The binder covers a helix of the Streptomyces CRISPR-associated endoribonuclease Cas2, the exposed edge of the β-strand beside it, and the loops at either end of that strand. It is a 64-residue minibinder that pairs its third strand with the target's strand and lays its first helix against the target's helix.

Target sequence: MDLLLTYDVDTTTPEGRRRLRRVAKLCEGHGIRVQKSVFEIVSDDKNLLMLLGKLDSIVNADCDSIRIYRLPHEGFESVQTLGIAEAQRHRDDLVL

Starting binder sequence: MSEEEFMEASYQFIANRAAKNPELGVRGETGVEDGNDFLRITVYKKKDPSKRNELIYIFVKPPQ

Modelled complex:
Amino acid sequence: MDLLLTYDVDTTTPEGRRRLRRVAKLCEGHGIRVQKSVFEIVSDDKNLLMLLGKLDSIVNADCDSIRIYRLPHEGFESVQTLGIAEAQRHRDDLVL
Amino acid sequence: MSEEEFMEASYQFIANRAAKNPELGVRGETGVEDGNDFLRITVYKKKDPSKRNELIYIFVKPPQ
Repeated sequence: MDLLLTYDVDTTTPEGRRRLRRVAKLCEGHGIRVQKSVFEIVSDDKNLLMLLGKLDSIVNADCDSIRIYRLPHEGFESVQTLGIAEAQRHRDDLVL
Repeated sequence: MSEEEFMEASYQFIANRAAKNPELGVRGETGVEDGNDFLRITVYKKKDPSKRNELIYIFVKPPQ
């Protein structure tokens, strides 16, 4: 399944900045960063539940927010982009 | 797994982890926003509910 994961972590404290780094590192293990706080993830139900558990263990009750969008089939193929950023495909490309 | 099964599994997983800390509460809310089903799981501090984390899972429907 194709997932778009976004997060908003409170970075007004050093603890919040550490949580931000840990969330980003965890998400990098599951998908490709496409924006500062946005990841495209190809997963299954088991791996998604494991990801949710790990995310929950990092965030705390300091106003962090995580949104996960479960996209329709081939959801990443329908993404439109603007600006100078180069798009990277999960299925076609490796990091050069 | 079905959308309903995933929602229940996700809520139970987060709720079970939160139950280890008696200072935390857990709330689950389902609904529809912009035609998409969602699940919002909120983990909050019981003594100060403004201190909270949200996990929002959104089931995006295919375009017509």

All structures and effects on binding described here are computed estimates, untested by experiment. Each trial is compared with the baseline, the best design so far, and substitutions carry forward only when they improve on it. Residues belong to the binder unless marked as the target's.

Trial 1. What happens when R52A and F59Y alter both ends of the third strand?

Result: The pair is predicted to be damaging. In the baseline, the backbone of R52 hydrogen-bonds to target A61 and C63, while F59 rests against target R70. The variant cannot be placed reliably on the target, and neither substitution can be blamed alone.

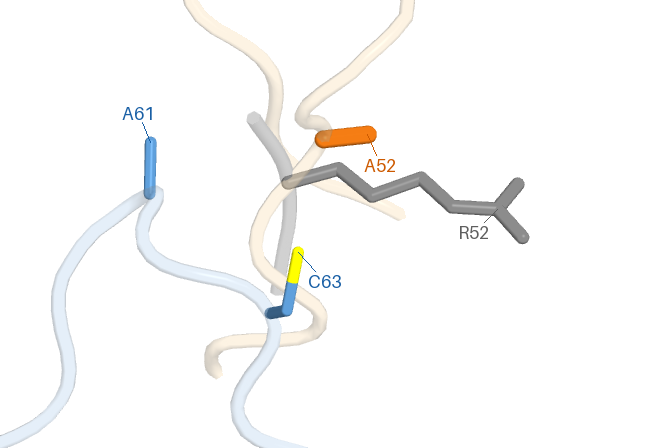
R52A overlaid on the baseline pose near target A61 and C63, with the old side chain gray, the new one orange and target residues blue. Each close-up shows one of several predicted models, with close polar atoms joined by dashes; only those that persist from model to model count as bonds in the text.

Trial 2. How does the binder fare with F6M and R17N in the helix and R52Y in the third strand?

Result: It is less likely to bind, by the model, and its position becomes uncertain. F6 ordinarily covers target L48 and L49, and R17 forms a salt bridge with target D56. Neutral asparagine cannot keep that bridge, which is one possible cause among the three changes.

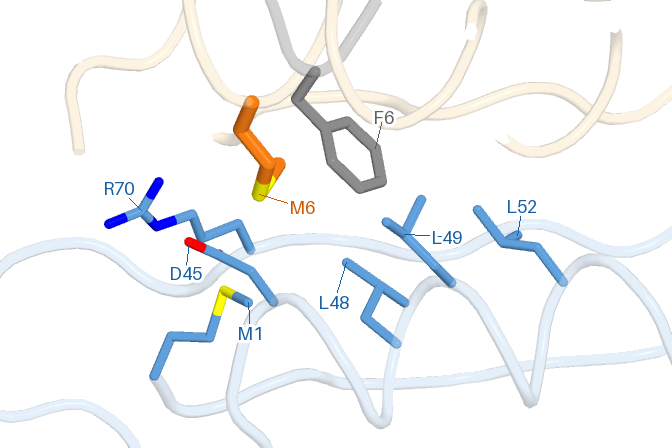
F6M beside target D45, L48 and L49.

Trial 3. What does E54S do in the third strand?

Result: On this baseline it is predicted to be damaging, and no dependable complex emerges. E54 pairs with target D64 and I66 through backbone atoms that serine also has, so the contacts do not explain the loss.

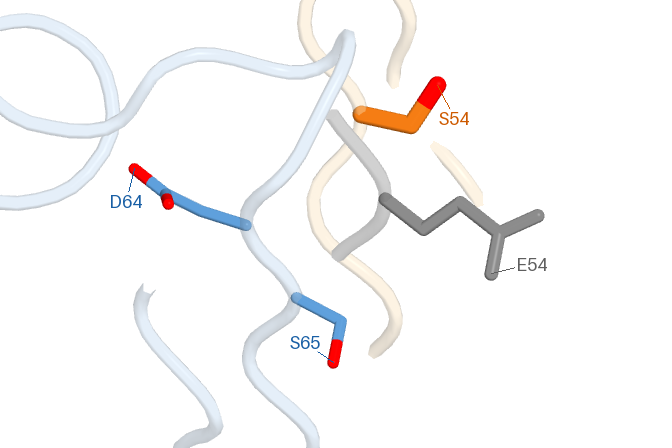
E54S beside target D64 and S65.

Trial 4. What follows from M1H at the N-terminus, I14H in the helix and I58W in the third strand?

Result: By the model, binding becomes less likely. M1 contacts target D45, I14 touches target D56, and I58 lies against target Y69. Bulky rings might fit these sites poorly, but the variant's placement is too uncertain to tell.

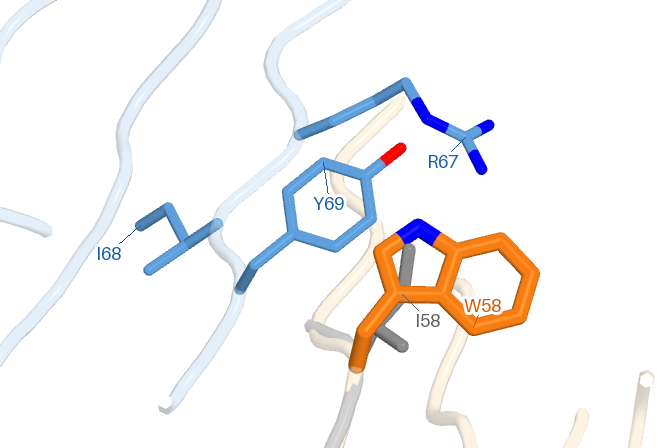
I58W overlaid on the baseline pose near target R67, I68 and Y69.

Trial 5. What is the effect of lengthening a third-strand amide with N53Q?

Result: The substitution is predicted to be damaging. N53 nestles against target loop residues V59, N60 and A61 and hydrogen-bonds to the backbone of target D64. An extra methylene may misplace the amide, though there is no reliable complex to confirm this.

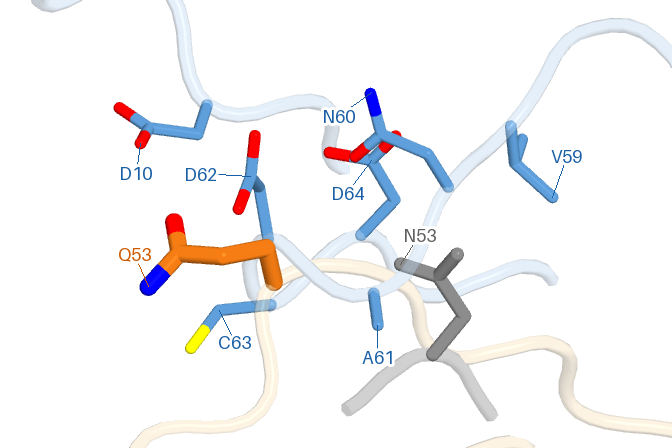
N53Q overlaid on the baseline pose near the target loop from V59 to D64.

Trial 6. How do R17N in the helix, E33Q in the first strand and V60Y in the C-terminal loop act together?

Result: They leave the design less likely to bind, by the model, with no clear docking position. R17N removes the charge facing target D56, and V60Y puts a large ring where valine fits against target Y69 through P72. E33 only grazes target R67, so it seems the least likely cause.

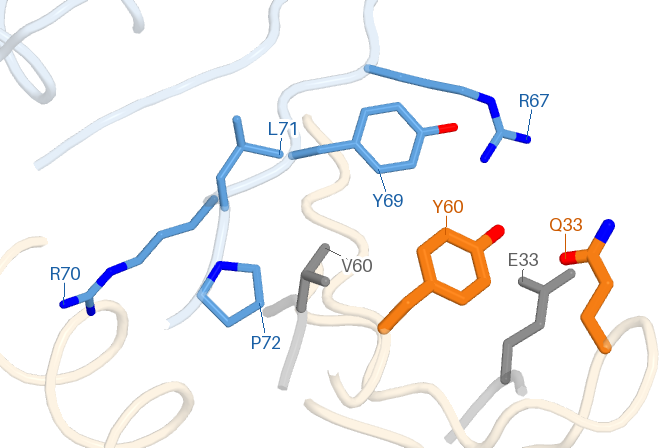
V60Y and E33Q with target R67 and Y69 through P72.

Trial 7. What happens when N53H places an imidazole ring beside the target loop?

Result: It is predicted to be highly advantageous and becomes the baseline. The asparagine's hydrogen bond to the backbone of target D64 gives way to one from H53 to target D56, while the ring lies against target V59 and D64. R17 also gains a hydrogen bond to target S57, and L55 now touches target D56. Histidine plausibly suits this spot because it offers both a polar partner for the target helix and a flat face for the loop.

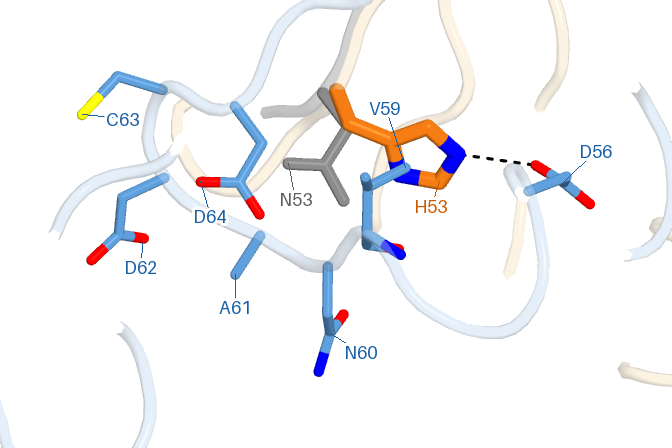
N53H with target D56 and the target loop from V59 to D64.

Trial 8. What does R17Y do in the helix?

Result: The design is far less likely to bind, by the model, and loses its well-defined placement. R17 forms the salt bridge with target D56 and hydrogen-bonds to target S57 and the backbone of target G53. Tyrosine lacks the charge and flexible reach that this network probably needs.

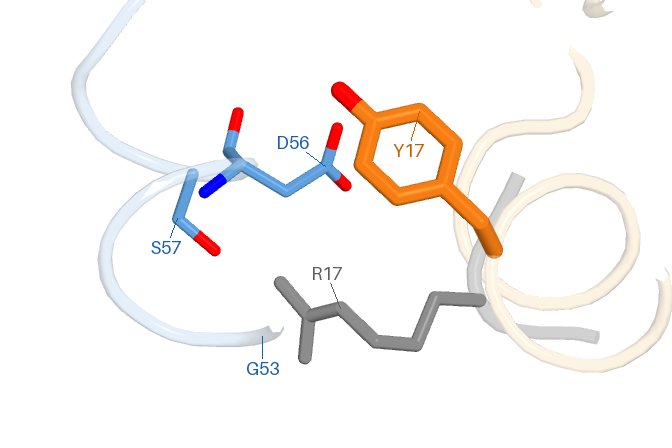
R17Y overlaid on the baseline pose near target G53, D56 and S57.

Trial 9. What comes of E54V in the third strand with K61L in the following loop?

Result: This pair is predicted to be severely damaging, with no trustworthy complex. E54 bonds to the target through its backbone and K61 merely brushes target P72, so the contacts offer little explanation. Both substitutions replace a charge with a hydrophobic group, but their effects cannot be separated.

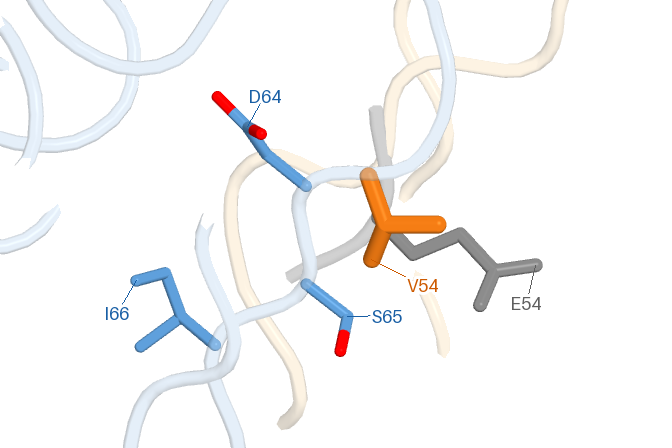
E54V overlaid on the baseline pose near target D64, S65 and I66.

Trial 10. How does P63A near the C-terminus affect the design?

Result: It is predicted to be tolerated, leaving the baseline unchanged. P63 has no consistent target contact and alanine only skims target E74, as suits a peripheral position.

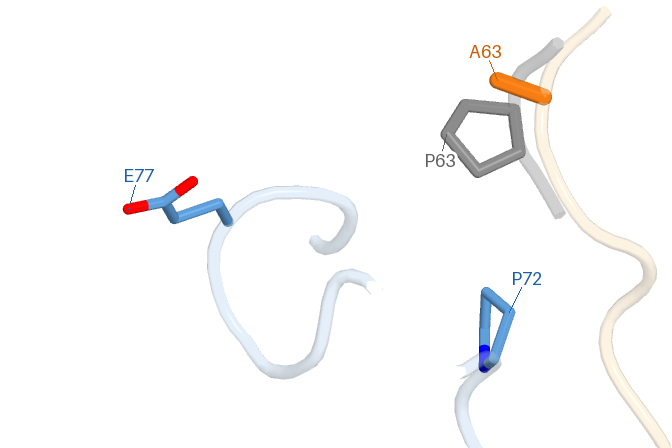
P63A with target P72 and E77.

Trial 11. What happens when E54Q removes a charge from the third strand?

Result: By the model, binding is about equally likely, so the baseline stays. Glutamine keeps the backbone hydrogen bonds to target D64 and I66, and the negative charge appears dispensable.

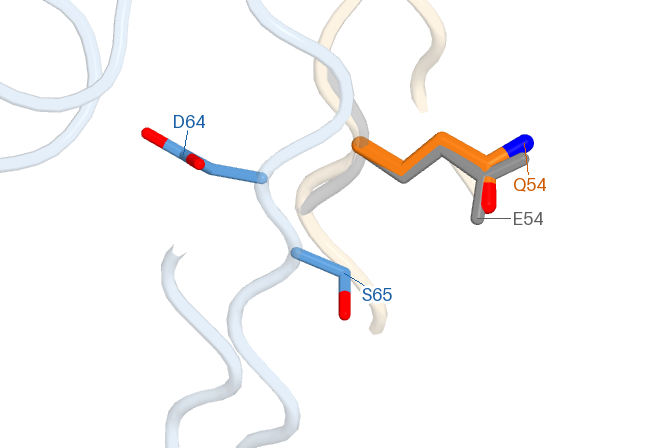
E54Q beside target D64 and S65.

Trial 12. What is the effect of Y57L in the third strand?

Result: The substitution is predicted to be advantageous and is carried forward. Tyrosine touches target L48, I68 and R70, whereas leucine sits against target L52 and I68. A compact aliphatic side chain may better fit this hydrophobic groove between helix and strand. The gain comes even though M1 loses its packing against target D45 and R52 its backbone bond to target A61.

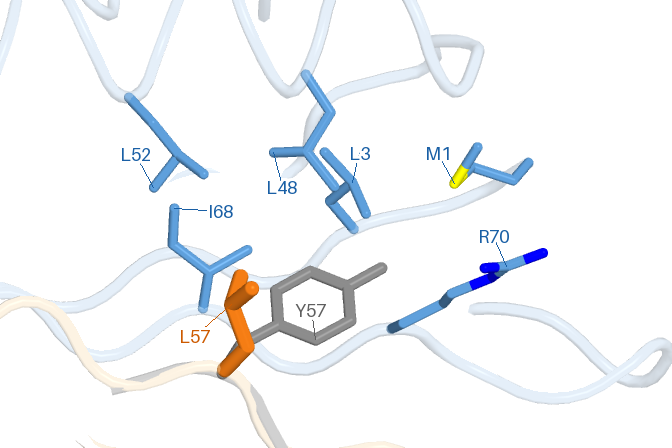
Y57L among target L48, L52, I68 and R70.

Trial 13. What does a β-branched side chain do in the third strand, with E54T?

Result: Threonine is predicted to be tolerated and is not adopted. It preserves the backbone pairing with target D64 and I66, and gives up glutamate's contact with target S65 at no evident cost.

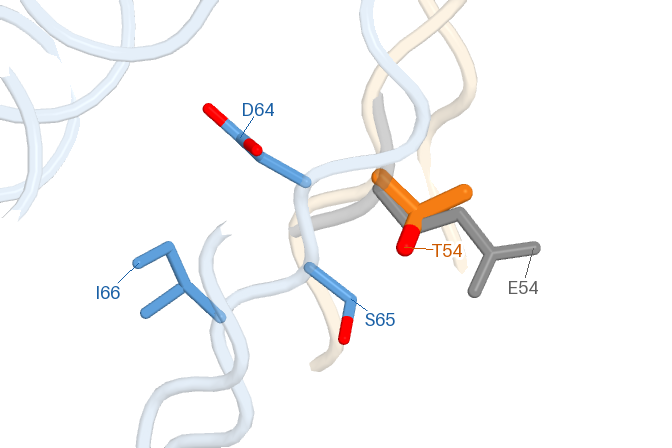
E54T beside target D64, S65 and I66.

Trial 14. How does the design respond to V60I, just past the third strand?

Result: It is neither more nor less likely to bind, by the model, and valine stays. Both residues touch target Y69 through P72 and L82 and share the backbone bond to target R70. The added carbon reaches no new partner.

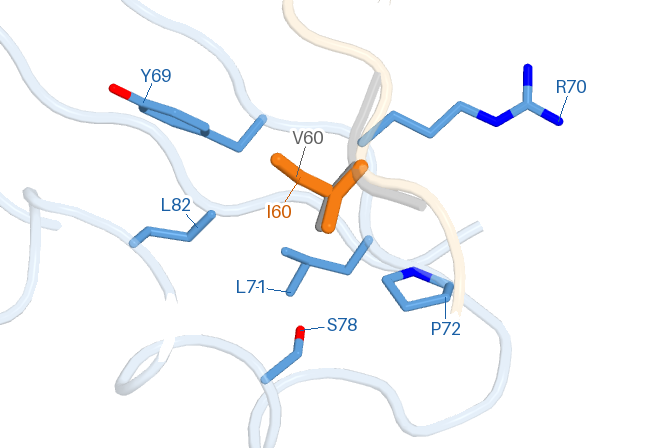
V60I with target Y69 through P72, S78 and L82.

Trial 15. What follows from combining F6L in the helix with E54S in the third strand?

Result: Together they are predicted to be advantageous, and both enter the baseline. L6 keeps contact with target D45 and L48 but leaves target L49, while S54 keeps the backbone pairing but leaves target S65. Elsewhere M1, L55 and L57 gain packing against target D45, L52 and L48, respectively. The smaller residue at position 6 may let its neighbors settle closer, but neither substitution is tested alone on this baseline. Given trial 3, the effect of serine seems to depend on context.

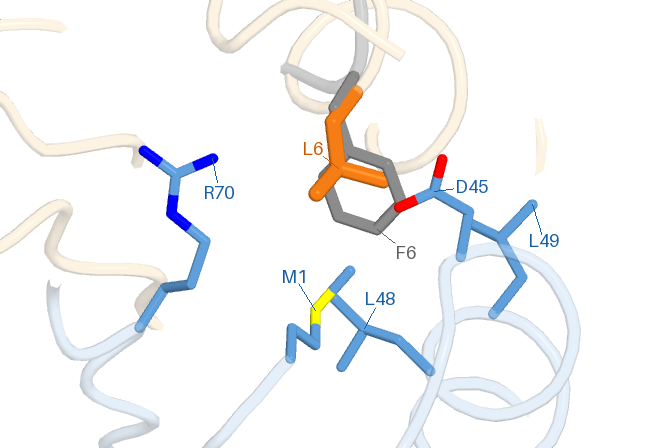
F6L beside target D45, L48, L49 and R70.

Trial 16. What do F13A in the helix and L57I in the third strand do together?

Result: The pair is predicted to be tolerated and is not kept. A13 scarcely reaches target L49, which phenylalanine contacts, and I57 retains target L52 but loses target L48 and I68. R17 loses its hydrogen bonds to target G53 and S57, and L55 leaves target L52. New contacts from L6 to target L49 and R70 may help compensate.

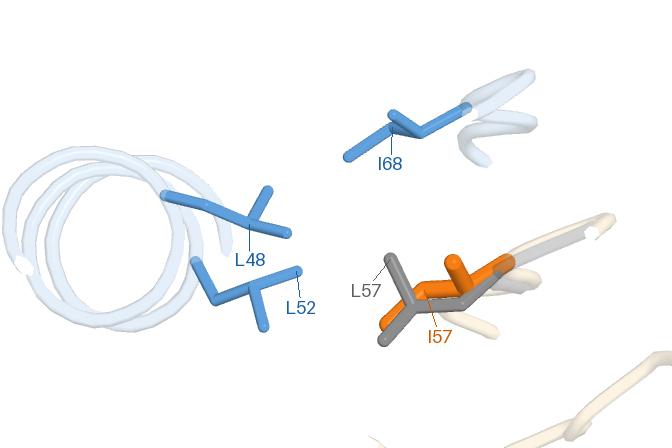
L57I among target L48, L52 and I68.

Trial 17. How does the binder fare with K45D in the second strand and L55I and I58Y in the third?

Result: By the model, it is much less likely to bind and has no reliable position. In the baseline, K45 touches target A61, L55 meets target L52, D56 and I66, and I58 lies over target R67 and Y69. Aspartate could be repelled by the acidic target loop, or either strand substitution could disturb the fit.

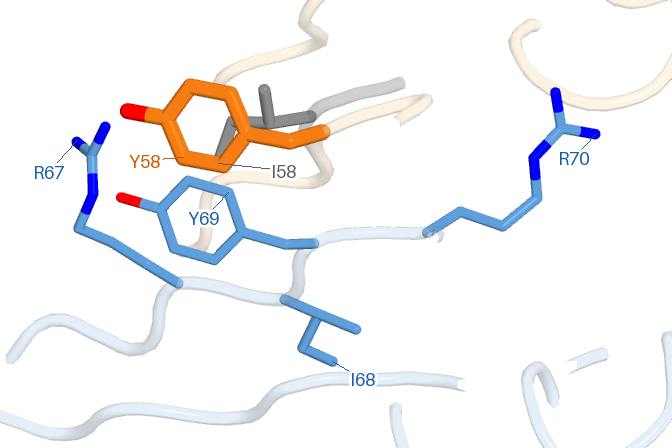
I58Y overlaid on the baseline pose near target R67 through R70.

Trial 18. What if K45D and L55I are combined with V60I instead?

Result: This set is also predicted to be severely damaging, again without a dependable complex. V60I alone is tolerated in trial 14, so suspicion falls on K45D, L55I or both.

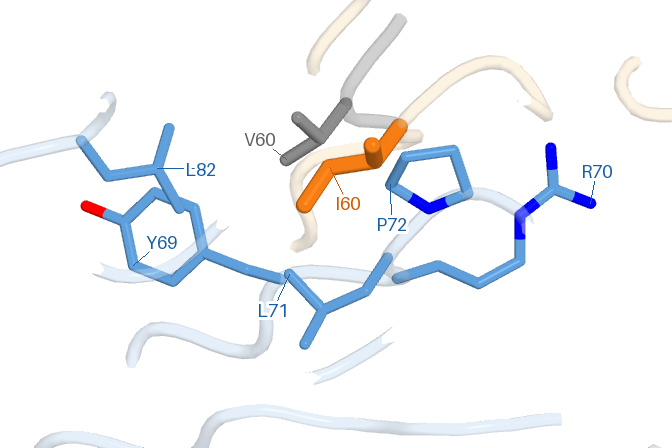
V60I overlaid on the baseline pose near target Y69 through P72 and L82.

Trial 19. What comes of F13V in the helix with S54T and I56T in the third strand?

Result: The design is more likely to bind, by the model, and all three are kept. V13 still touches target L49, and the threonines preserve backbone pairing with target D64, I66 and I68, although position 56 loses contact with target R67. R17 trades its hydrogen bonds to target G53 and S57 for packing against target D56 and S57, and L55 leaves target L52. Threonine favors strands while remaining polar, which may help, but the contacts do not clearly explain the gain or assign it to one substitution.

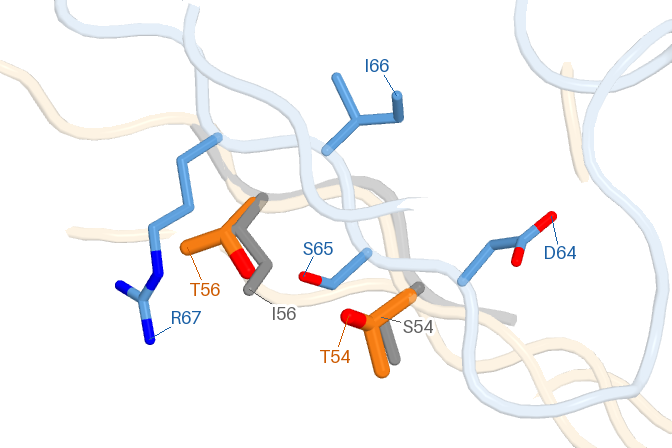
I56T and S54T opposite target D64 through R67.

The best design overall is that of trial 19, which differs from the start by F6L, F13V, N53H, E54T, I56T and Y57L. By the model, it is far more likely to bind than the start, and its interface is predicted with confidence.

Final binder sequence: MSEEELMEASYQVIANRAAKNPELGVRGETGVEDGNDFLRITVYKKKDPSKRHTLTLIFVKPPQ

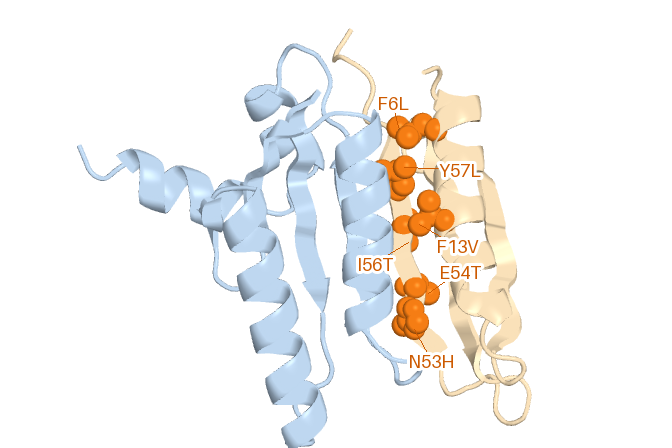
The final complex, with the target pale blue, the binder pale orange and side chains that differ from the start as orange spheres.

The predictions favor a binder whose residues 52 to 60 pair, backbone to backbone, with target C63 through R70. Positions 54 and 56 contribute mainly through that backbone, and threonine suits both in the best design. Toward the target's hydrophobic patch of L48, L49, I66 and I68, the favored side chains are medium-sized and aliphatic: leucine at 6, 55 and 57 and valine at 13. Isoleucine at 58 and valine or isoleucine at 60 cover the surface around target Y69.

The clearest predicted preferences center on target D56, with histidine at 53 supplying a hydrogen bond and arginine at 17 a salt bridge. The predictions argue against replacing that arginine with a neutral residue, against glutamine at 53, and against the combinations K45D with L55I and E54V with K61L. Large aromatics at 58 or 60 also merit caution, although they appear only alongside other substitutions.